Nanobody substitutions against a CheW-like domain

A tyrosine with an arginine close on either side marked the binding site on the target, a CheW-like domain-containing protein from Pseudomonadota.

Target sequence: MTSLLAFRLDEWRCALPLMTVERSYRAVAITPLPGAPAKIMGIVNVHGVVHPVIDLRHCFGLPTRPLSPADHLIIGRTWRRSVALVVNSVEGVFDCAQADIAAAETILPDMEYVSGILRLKDGMVLIHDLDRFLSLDEETLLDQALET

Starting nanobody: QVQLQESGGGTVQPGGSLKLSCSAAPERTLSVVTMGWFRQAPGQEREFVAGINMATGSSYYADSVKGRFTISRDNAMNAVYLQMNSVKAEDTAVYYCAALAARLVRGGREIDRYWGQGTQVTVSS

Here is the predicted structure of the unmutated complex.
Amino acid sequence: MTSLLAFRLDEWRCALPLMTVERSYRAVAITPLPGAPAKIMGIVNVHGVVHPVIDLRHCFGLPTRPLSPADHLIIGRTWRRSVALVVNSVEGVFDCAQADIAAAETILPDMEYVSGILRLKDGMVLIHDLDRFLSLDEETLLDQALET
Amino acid sequence: QVQLQESGGGTVQPGGSLKLSCSAAPERTLSVVTMGWFRQAPGQEREFVAGINMATGSSYYADSVKGRFTISRDNAMNAVYLQMNSVKAEDTAVYYCAALAARLVRGGREIDRYWGQGTQVTVSS
């Protein structure tokens, strides 16, 4: 068994491993961060802690769009730092059997940020891996941008 | 706000057993969705150990502890327990109770993770 946080990005049904999730809430204004990697929309300050905001739409080659007041932020922890994701909605927590999760690279080879796929009767859920979003070079650029 | 209190840590010999306890005191506006345990050894990142869905009782484990550790709940006491059996040297860490809690607000659901202060477990001969 594993536990997941379900969310939506446009028509896509997505999830994160629940153990990586720290919080979620309605989206707030994002402050631009000059010098950050292109996939970083900026930063948010939550209770005095700064989180870089990853642009999932940029990561997946989807058309970019402005932040909507109806959007949500998910704060999650990578191997190096906490990050924020902008998503359309957070749908809740659910459990599934690990055996029901297929390896993503055999089905969706061009989606390097997705580690697993859960097949349901009415579609698929894309399981994301937060550790895959930033390369080491991008982590360095982000560190430099946050120092200034 | 959810207050978490761990207990039961200590020193245990390899192959031995230890039971950790955690109680939660959520604010009236919060519903605890899951509770569980993470651990952190010196110089290592905090890692997941075990979790339980407080509504369904479904439990889930890190691969490194499957078959040796068992998580259980007591909804009347708002508590969870980690039974640690066949302990190994690599189980030495500070163990943190964690709760994921939800609040319904206008415009959606807000989710937050809450942490206890930690309890030391030391496996030594």
């Amino acid at each position: 068994m594993t536990s997941l946080l379900a969310f939506r990005l446009d028509e896509w049904r997505c999830a994160l491993p629940l153990m990586t999730v720290e919080r979620s809430y309605r989206a707030v204004a994002i402050t631009p961060l000059p010098g950050a990697p292109a996939k970083i929309m900026g930063i948010v300050n939550v209770h005095g802690v700064v989180h870089p905001v990853i642009d999932l739409r940029h990561c997946f080659g989807l058309p970019t769009r402005p932040l909507s007041p109806a959007d949500h932020l998910i704060i999650g922890r990578t191997w190096r730092r906490s990050v924020a994701l902008v998503v359309n909605s957070v749908e809740g927590v659910f459990d599934c059997a690990q055996a029901d999760i297929a390896a993503a690279e055999t089905i969706l080879p061009d989606m390097e940020y997705v580690s697993g796929i859960l097949r349901l009767k009415d579609g698929m859920v894309l399981i994301h891996d937060l550790d895959r979003f930033l390369s080491l070079d991008e982590e360095t650029l982000l560190d430099q941008a946050l120092e200034t | 706000q959810v207050q978490l209190q761990e207990s039961g840590g200590g020193t245990v010999q390899p192959g031995g057993s230890l039971k950790l306890s955690c109680s939660a005191a959520p604010e009236r506006t919060l519903s605890v969705v899951t509770m569980g345990w993470f651990r952190q050894a010196p110089g290592q990142e905090r890692e997941f150990v075990a979790g339980i869905n407080m509504a369904t009782g479904s439990s889930y484990y890190a691969d490194s502890v499957k078959g040796r550790f068992t998580i259980s709940r007591d909804n009347a006491m708002n508590a969870v327990y980690l039974q640690m059996n066949s302990v190994k040297a690599e189980d030495t860490a500070v163990y943190y109770c964690a709760a994921l809690a939800a609040r319904l607000v206008r415009g959606g659901r807000e989710i937050d993770r809450y942490w206890g202060q930690g309890t030391q477990v030391t496996v030594s001969s």

All structures and outcomes here were computed, not measured. Numbering ran sequentially along each chain, without an antibody scheme. Each trial altered the template, the best nanobody so far.

The Asp112→Ile/Arg113→Val substitutions severely compromised predicted affinity. In the template's CDR3, Asp112 formed a salt bridge with target Arg23, while Arg113 hydrogen-bonded to the backbone of target Leu18, Val21 and Glu22. Neither nonpolar replacement could offer such side-chain bonds, and the variant had no reliable binding pose.

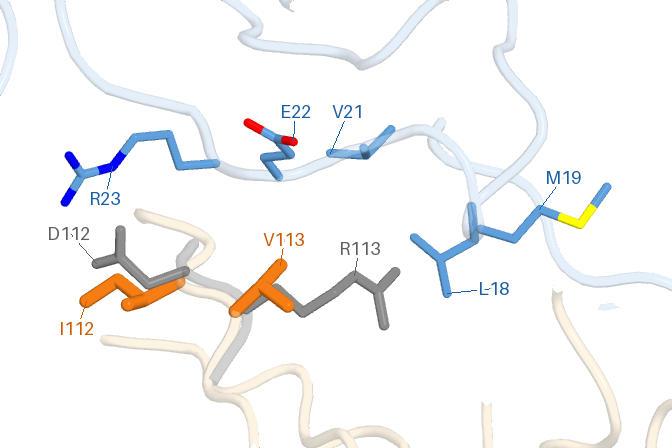
Asp112→Ile/Arg113→Val overlaid on the template pose near target Leu18, Val21, Glu22 and Arg23, with old side chains gray, new ones orange and target residues blue. Dashes in these pictures mark polar contacts in a single prediction; the text follows the consensus of the predictions, so the two can differ.

Ser59→Arg/Arg113→Gln amounted to a large loss in modelled binding, and its placement was uncertain. Ser59 in CDR2 had only grazed target Met1. Glutamine can donate hydrogen bonds but is neutral and shorter than arginine, so it may not have reached the target backbone.

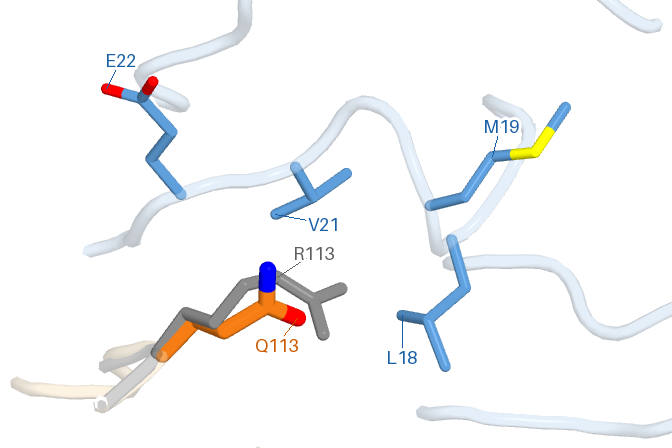
Arg113→Gln overlaid on the template pose near target Leu18, Val21 and Glu22.

After Thr56→His/Arg113→Tyr, predicted binding fell sharply. Thr56 in CDR2 had lain at the edge of target Asp95. No dependable pose emerged, perhaps because a rigid ring could not reproduce arginine's spread of hydrogen-bond donors.

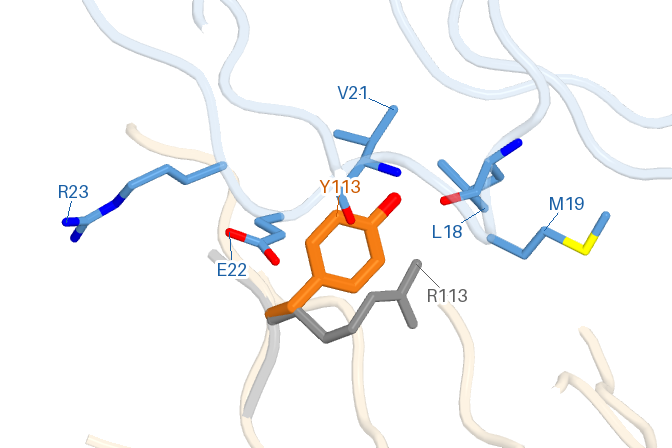
Arg113→Tyr overlaid on the template pose near target Leu18, Val21 and Glu22.

The Thr34→Leu/Gly107→Asn variant was expected to bind far less tightly than the template. Thr34 in CDR1 had brushed target Leu18, and Gly107 in CDR3 target Arg26 and His72. These faint contacts did not explain why the pose became uncertain.

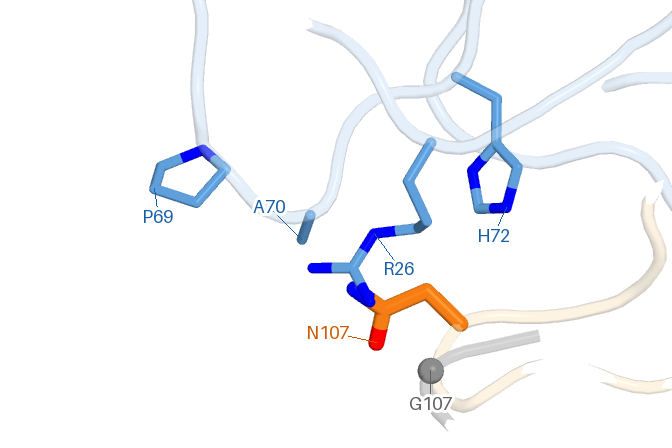
Gly107→Asn overlaid on the template pose near target Arg26 and His72.

With Arg109→Thr/Arg113→His, computed binding deteriorated greatly and no trustworthy pose remained. Arg109 in CDR3 had only skimmed target Ser24 and Gly92, so the likelier cause was short, mostly neutral histidine replacing the well-connected Arg113.

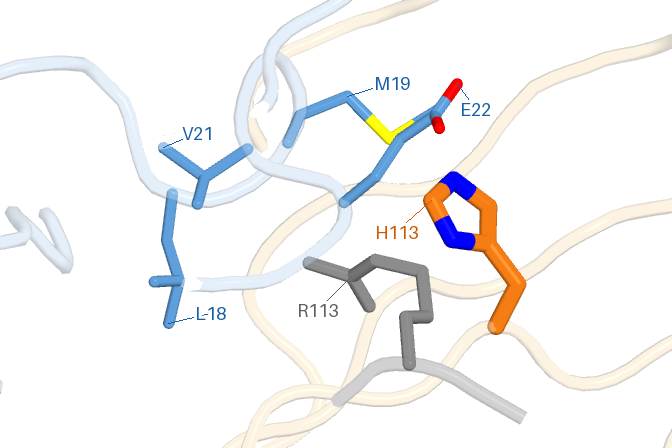
Arg113→His near target Leu18, Val21 and Glu22.

Ser59→Ala/Asp112→Ser boosted predicted affinity and became the template. Ala59 still grazed target Met1, while Ser112 gave up the salt bridge and only brushed target Glu22 and Arg23. Elsewhere, binder Ser58 gained packing against target Asp95, and the backbone of binder Ile111 added a hydrogen bond to target Ser24. The salt bridge was apparently dispensable, though neither substitution could be credited alone.

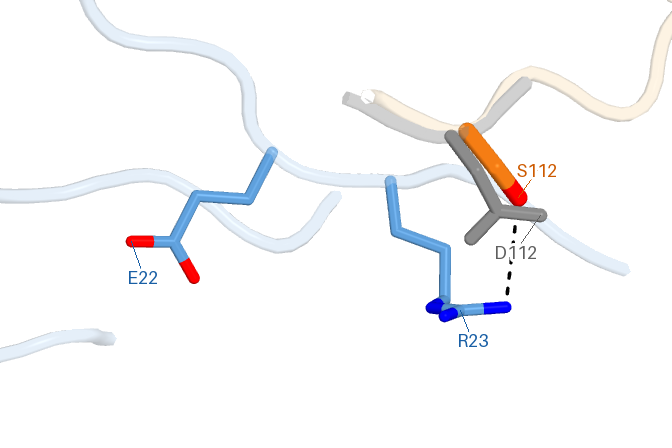
Asp112→Ser near target Glu22 and Arg23.

Asn53→Gln/Arg106→Pro registered as a loss for modelled binding. Asn53 in CDR2 had packed against and hydrogen-bonded to target Asp95, whereas the longer glutamine only skimmed target Val93, Phe94 and Asp95. In CDR3, the backbone hydrogen bond from position 106 to target Arg26 also disappeared, possibly because proline restricted the loop.

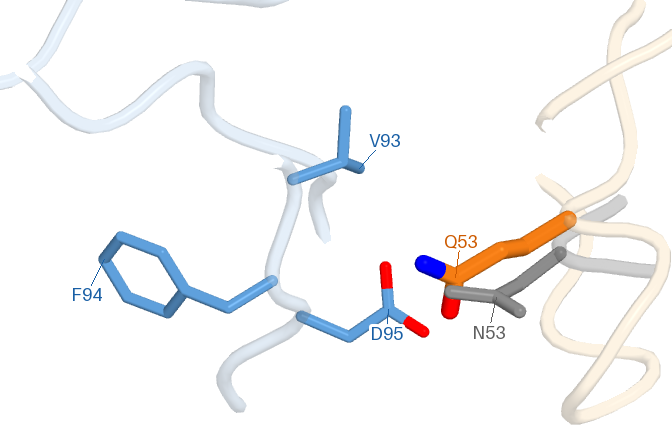
Asn53→Gln near target Val93, Phe94 and Asp95.

Predicted binding after Arg109→Ile/Arg113→Ile was much reduced, with no reliable pose. The backbone of binder Arg109 had hydrogen-bonded to target Ser24, and a branched side chain may have disturbed it. Isoleucine also lacked the donors that Arg113 had presented to the target backbone.

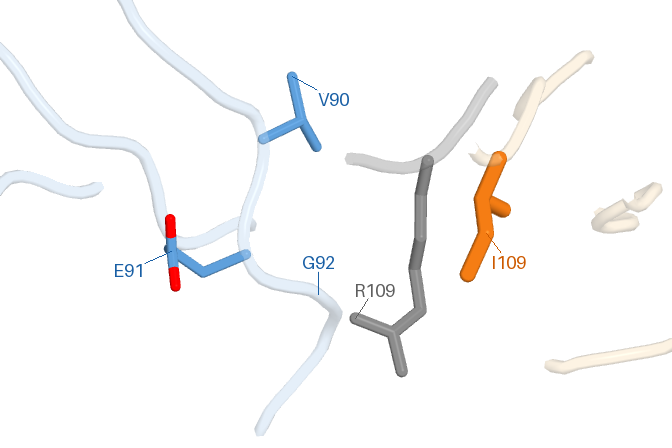
Arg109→Ile overlaid on the template pose near target Val90, Glu91 and Gly92.

The Thr34→Val/Tyr60→Lys variant was modelled as a far weaker binder and could not be placed with confidence. Thr34 had rested against target Leu18, and Tyr60 in CDR2 against target Ser3. Valine kept threonine's shape without its hydroxyl, while lysine replaced a flat ring with a flexible, charged chain. Either could have been responsible.

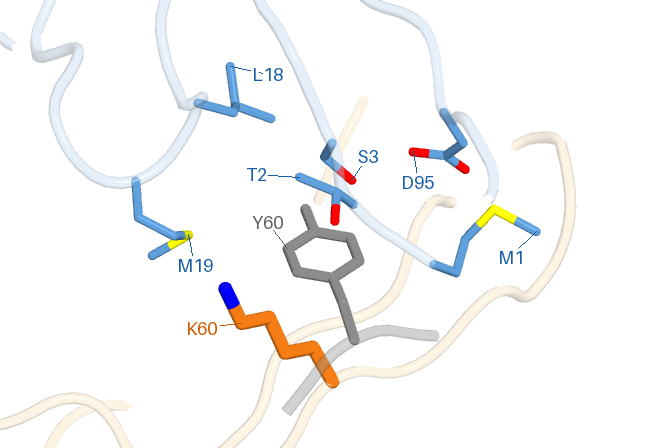
Tyr60→Lys near target Met1, Thr2 and Ser3.

Under Gly107→Phe/Arg109→Ile, computed binding dropped steeply and the pose was again uncertain. Gly107 had lain close to target His72 and Ser89. Phenylalanine may have crowded that space or stiffened the loop, and isoleucine may have upset the backbone bond from position 109 to target Ser24.

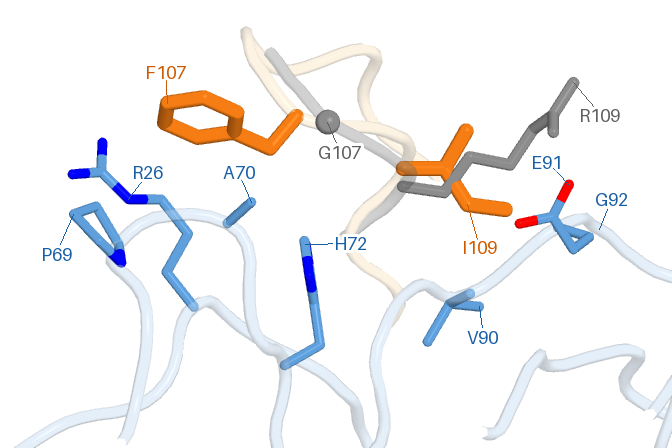
Gly107→Phe/Arg109→Ile near target Arg26, His72 and Glu91.

The Gly108→Leu/Ser112→Asn substitutions left predicted affinity about the same and were not kept. In CDR3, Leu108 packed against target Arg26 and His72, where glycine had made little contact. Asn112 packed against and hydrogen-bonded to target Arg23. Both positions evidently had room, but the added contacts brought no net benefit.

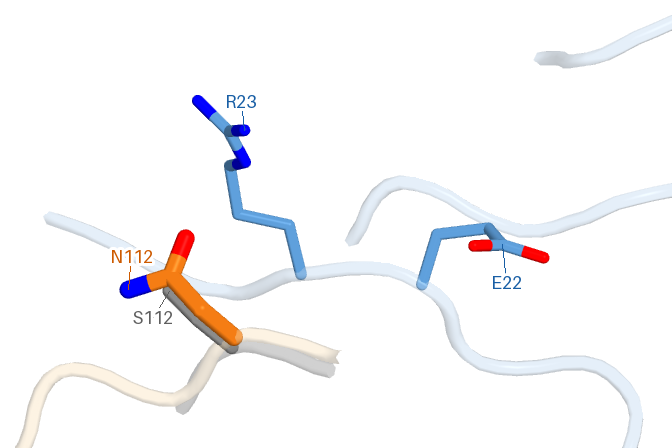
Ser112→Asn near target Glu22 and Arg23.

Thr34→Glu/Glu110→Val came out as a heavy loss in predicted binding, without a dependable pose. Glutamate at 34 put a charge beside nonpolar target Leu18. Glu110 in CDR3 had lain against target Tyr25, and valine offered neither its reach nor its negative charge near the flanking arginines.

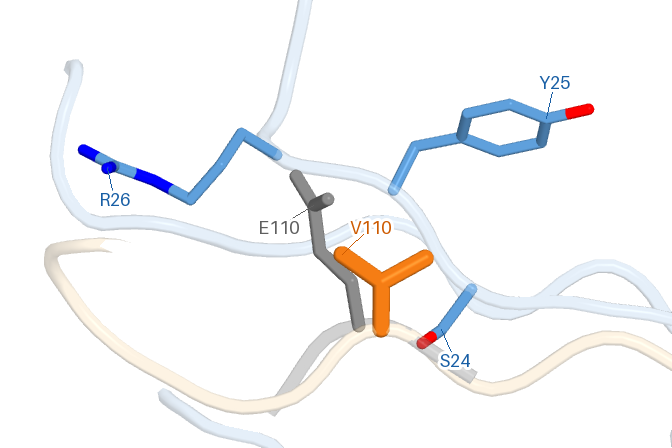
Glu110→Val near target Ser24, Tyr25 and Arg26.

After Gly108→Asp/Arg109→Lys, modelled binding improved greatly, and this variant became the template. Where glycine had only grazed target His72 and Val90, Asp108 packed against target Arg26 and formed a salt bridge with it. Lys109 kept a positive charge but lost the backbone bond to target Ser24, and binder Ile111 lost its extra bond to that serine. Charge pairing was the likeliest source of the gain, although it was not tested alone.

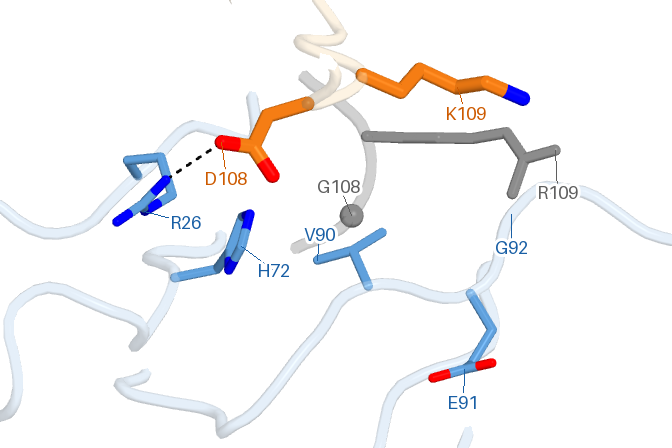
Gly108→Asp/Arg109→Lys near target Arg26, His72 and Glu91.

The Thr56→Tyr/Asp108→His variant was predicted to bind much less tightly than the template, and its placement was unreliable. Histidine removed the negative charge facing target Arg26. Thr56 had by then been hydrogen-bonded to target Asp95, and bulky tyrosine probably could not put its hydroxyl in the same spot.

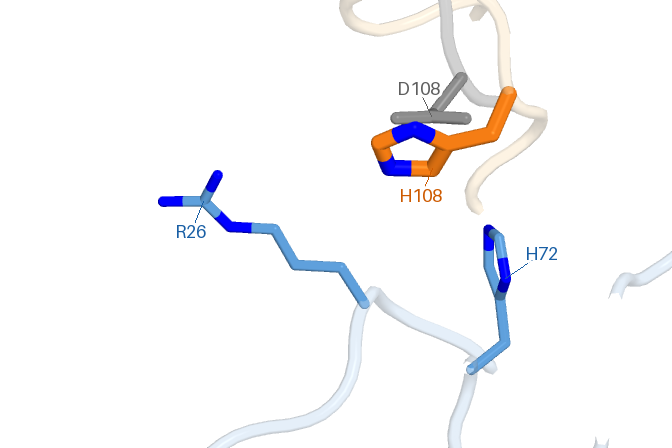
Asp108→His near target Arg26 and His72.

With Tyr60→Gln/Ser112→Glu, computed binding held roughly steady, and the template stayed. Gln60 traded packing against target Ser3 for hydrogen bonds to target Thr2 and the Ser3 backbone. Glu112 restored a salt bridge to target Arg23, while binder Thr34 lost its packing against target Leu18. Gains and losses may have cancelled.

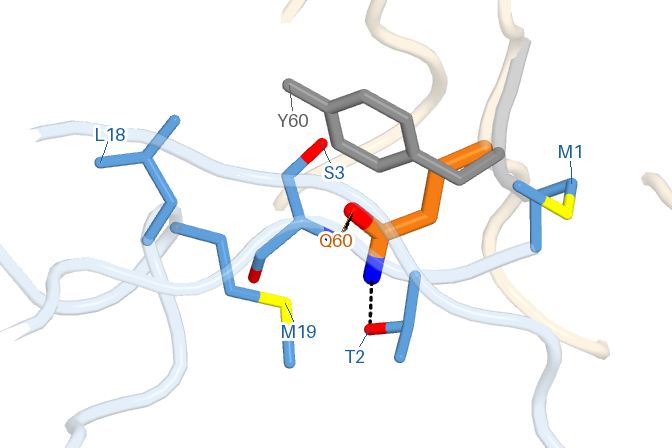
Tyr60→Gln near target Thr2 and Ser3.

The best design overall carried Ser59→Ala/Gly108→Asp/Arg109→Lys/Asp112→Ser. It had a confidently modelled interface and was predicted to bind far better than the starting nanobody.

Final nanobody: QVQLQESGGGTVQPGGSLKLSCSAAPERTLSVVTMGWFRQAPGQEREFVAGINMATGSAYYADSVKGRFTISRDNAMNAVYLQMNSVKAEDTAVYYCAALAARLVRGDKEISRYWGQGTQVTVSS

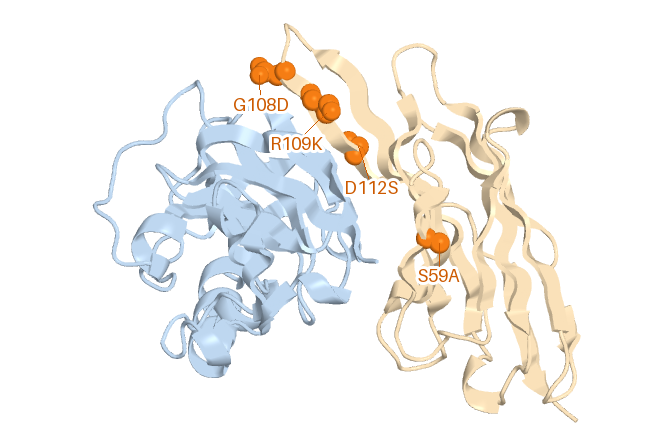
The final complex, with the target pale blue, the binder pale orange and side chains that differ from the start as orange spheres.

The predictions favored a CDR3 lying along the target strand from Glu22 to Arg26. Binder Arg113 bonded to the backbone of target Leu18, Val21 and Glu22, Ile111 paired backbones with target Ser24, Glu110 packed against target Tyr25, and an acidic residue at 108 met target Arg26, with lysine alongside at 109. Small polar side chains at binder positions 53, 56 and 58 suited target Asp95. Binder Val33 covered target Val93, Thr34 and Leu100 covered target Leu18, and framework Phe48 covered target Met19. Serine sufficed at binder position 112, and position 60 accommodated tyrosine or glutamine.

The predictions argued most consistently against replacing binder Arg113. They also disfavored changing Thr34 or Gly107, rings at 56, branched residues at 109 and losing the acid at 108 or 110. Because every substitution came paired with another, each of these cautions remained an inference.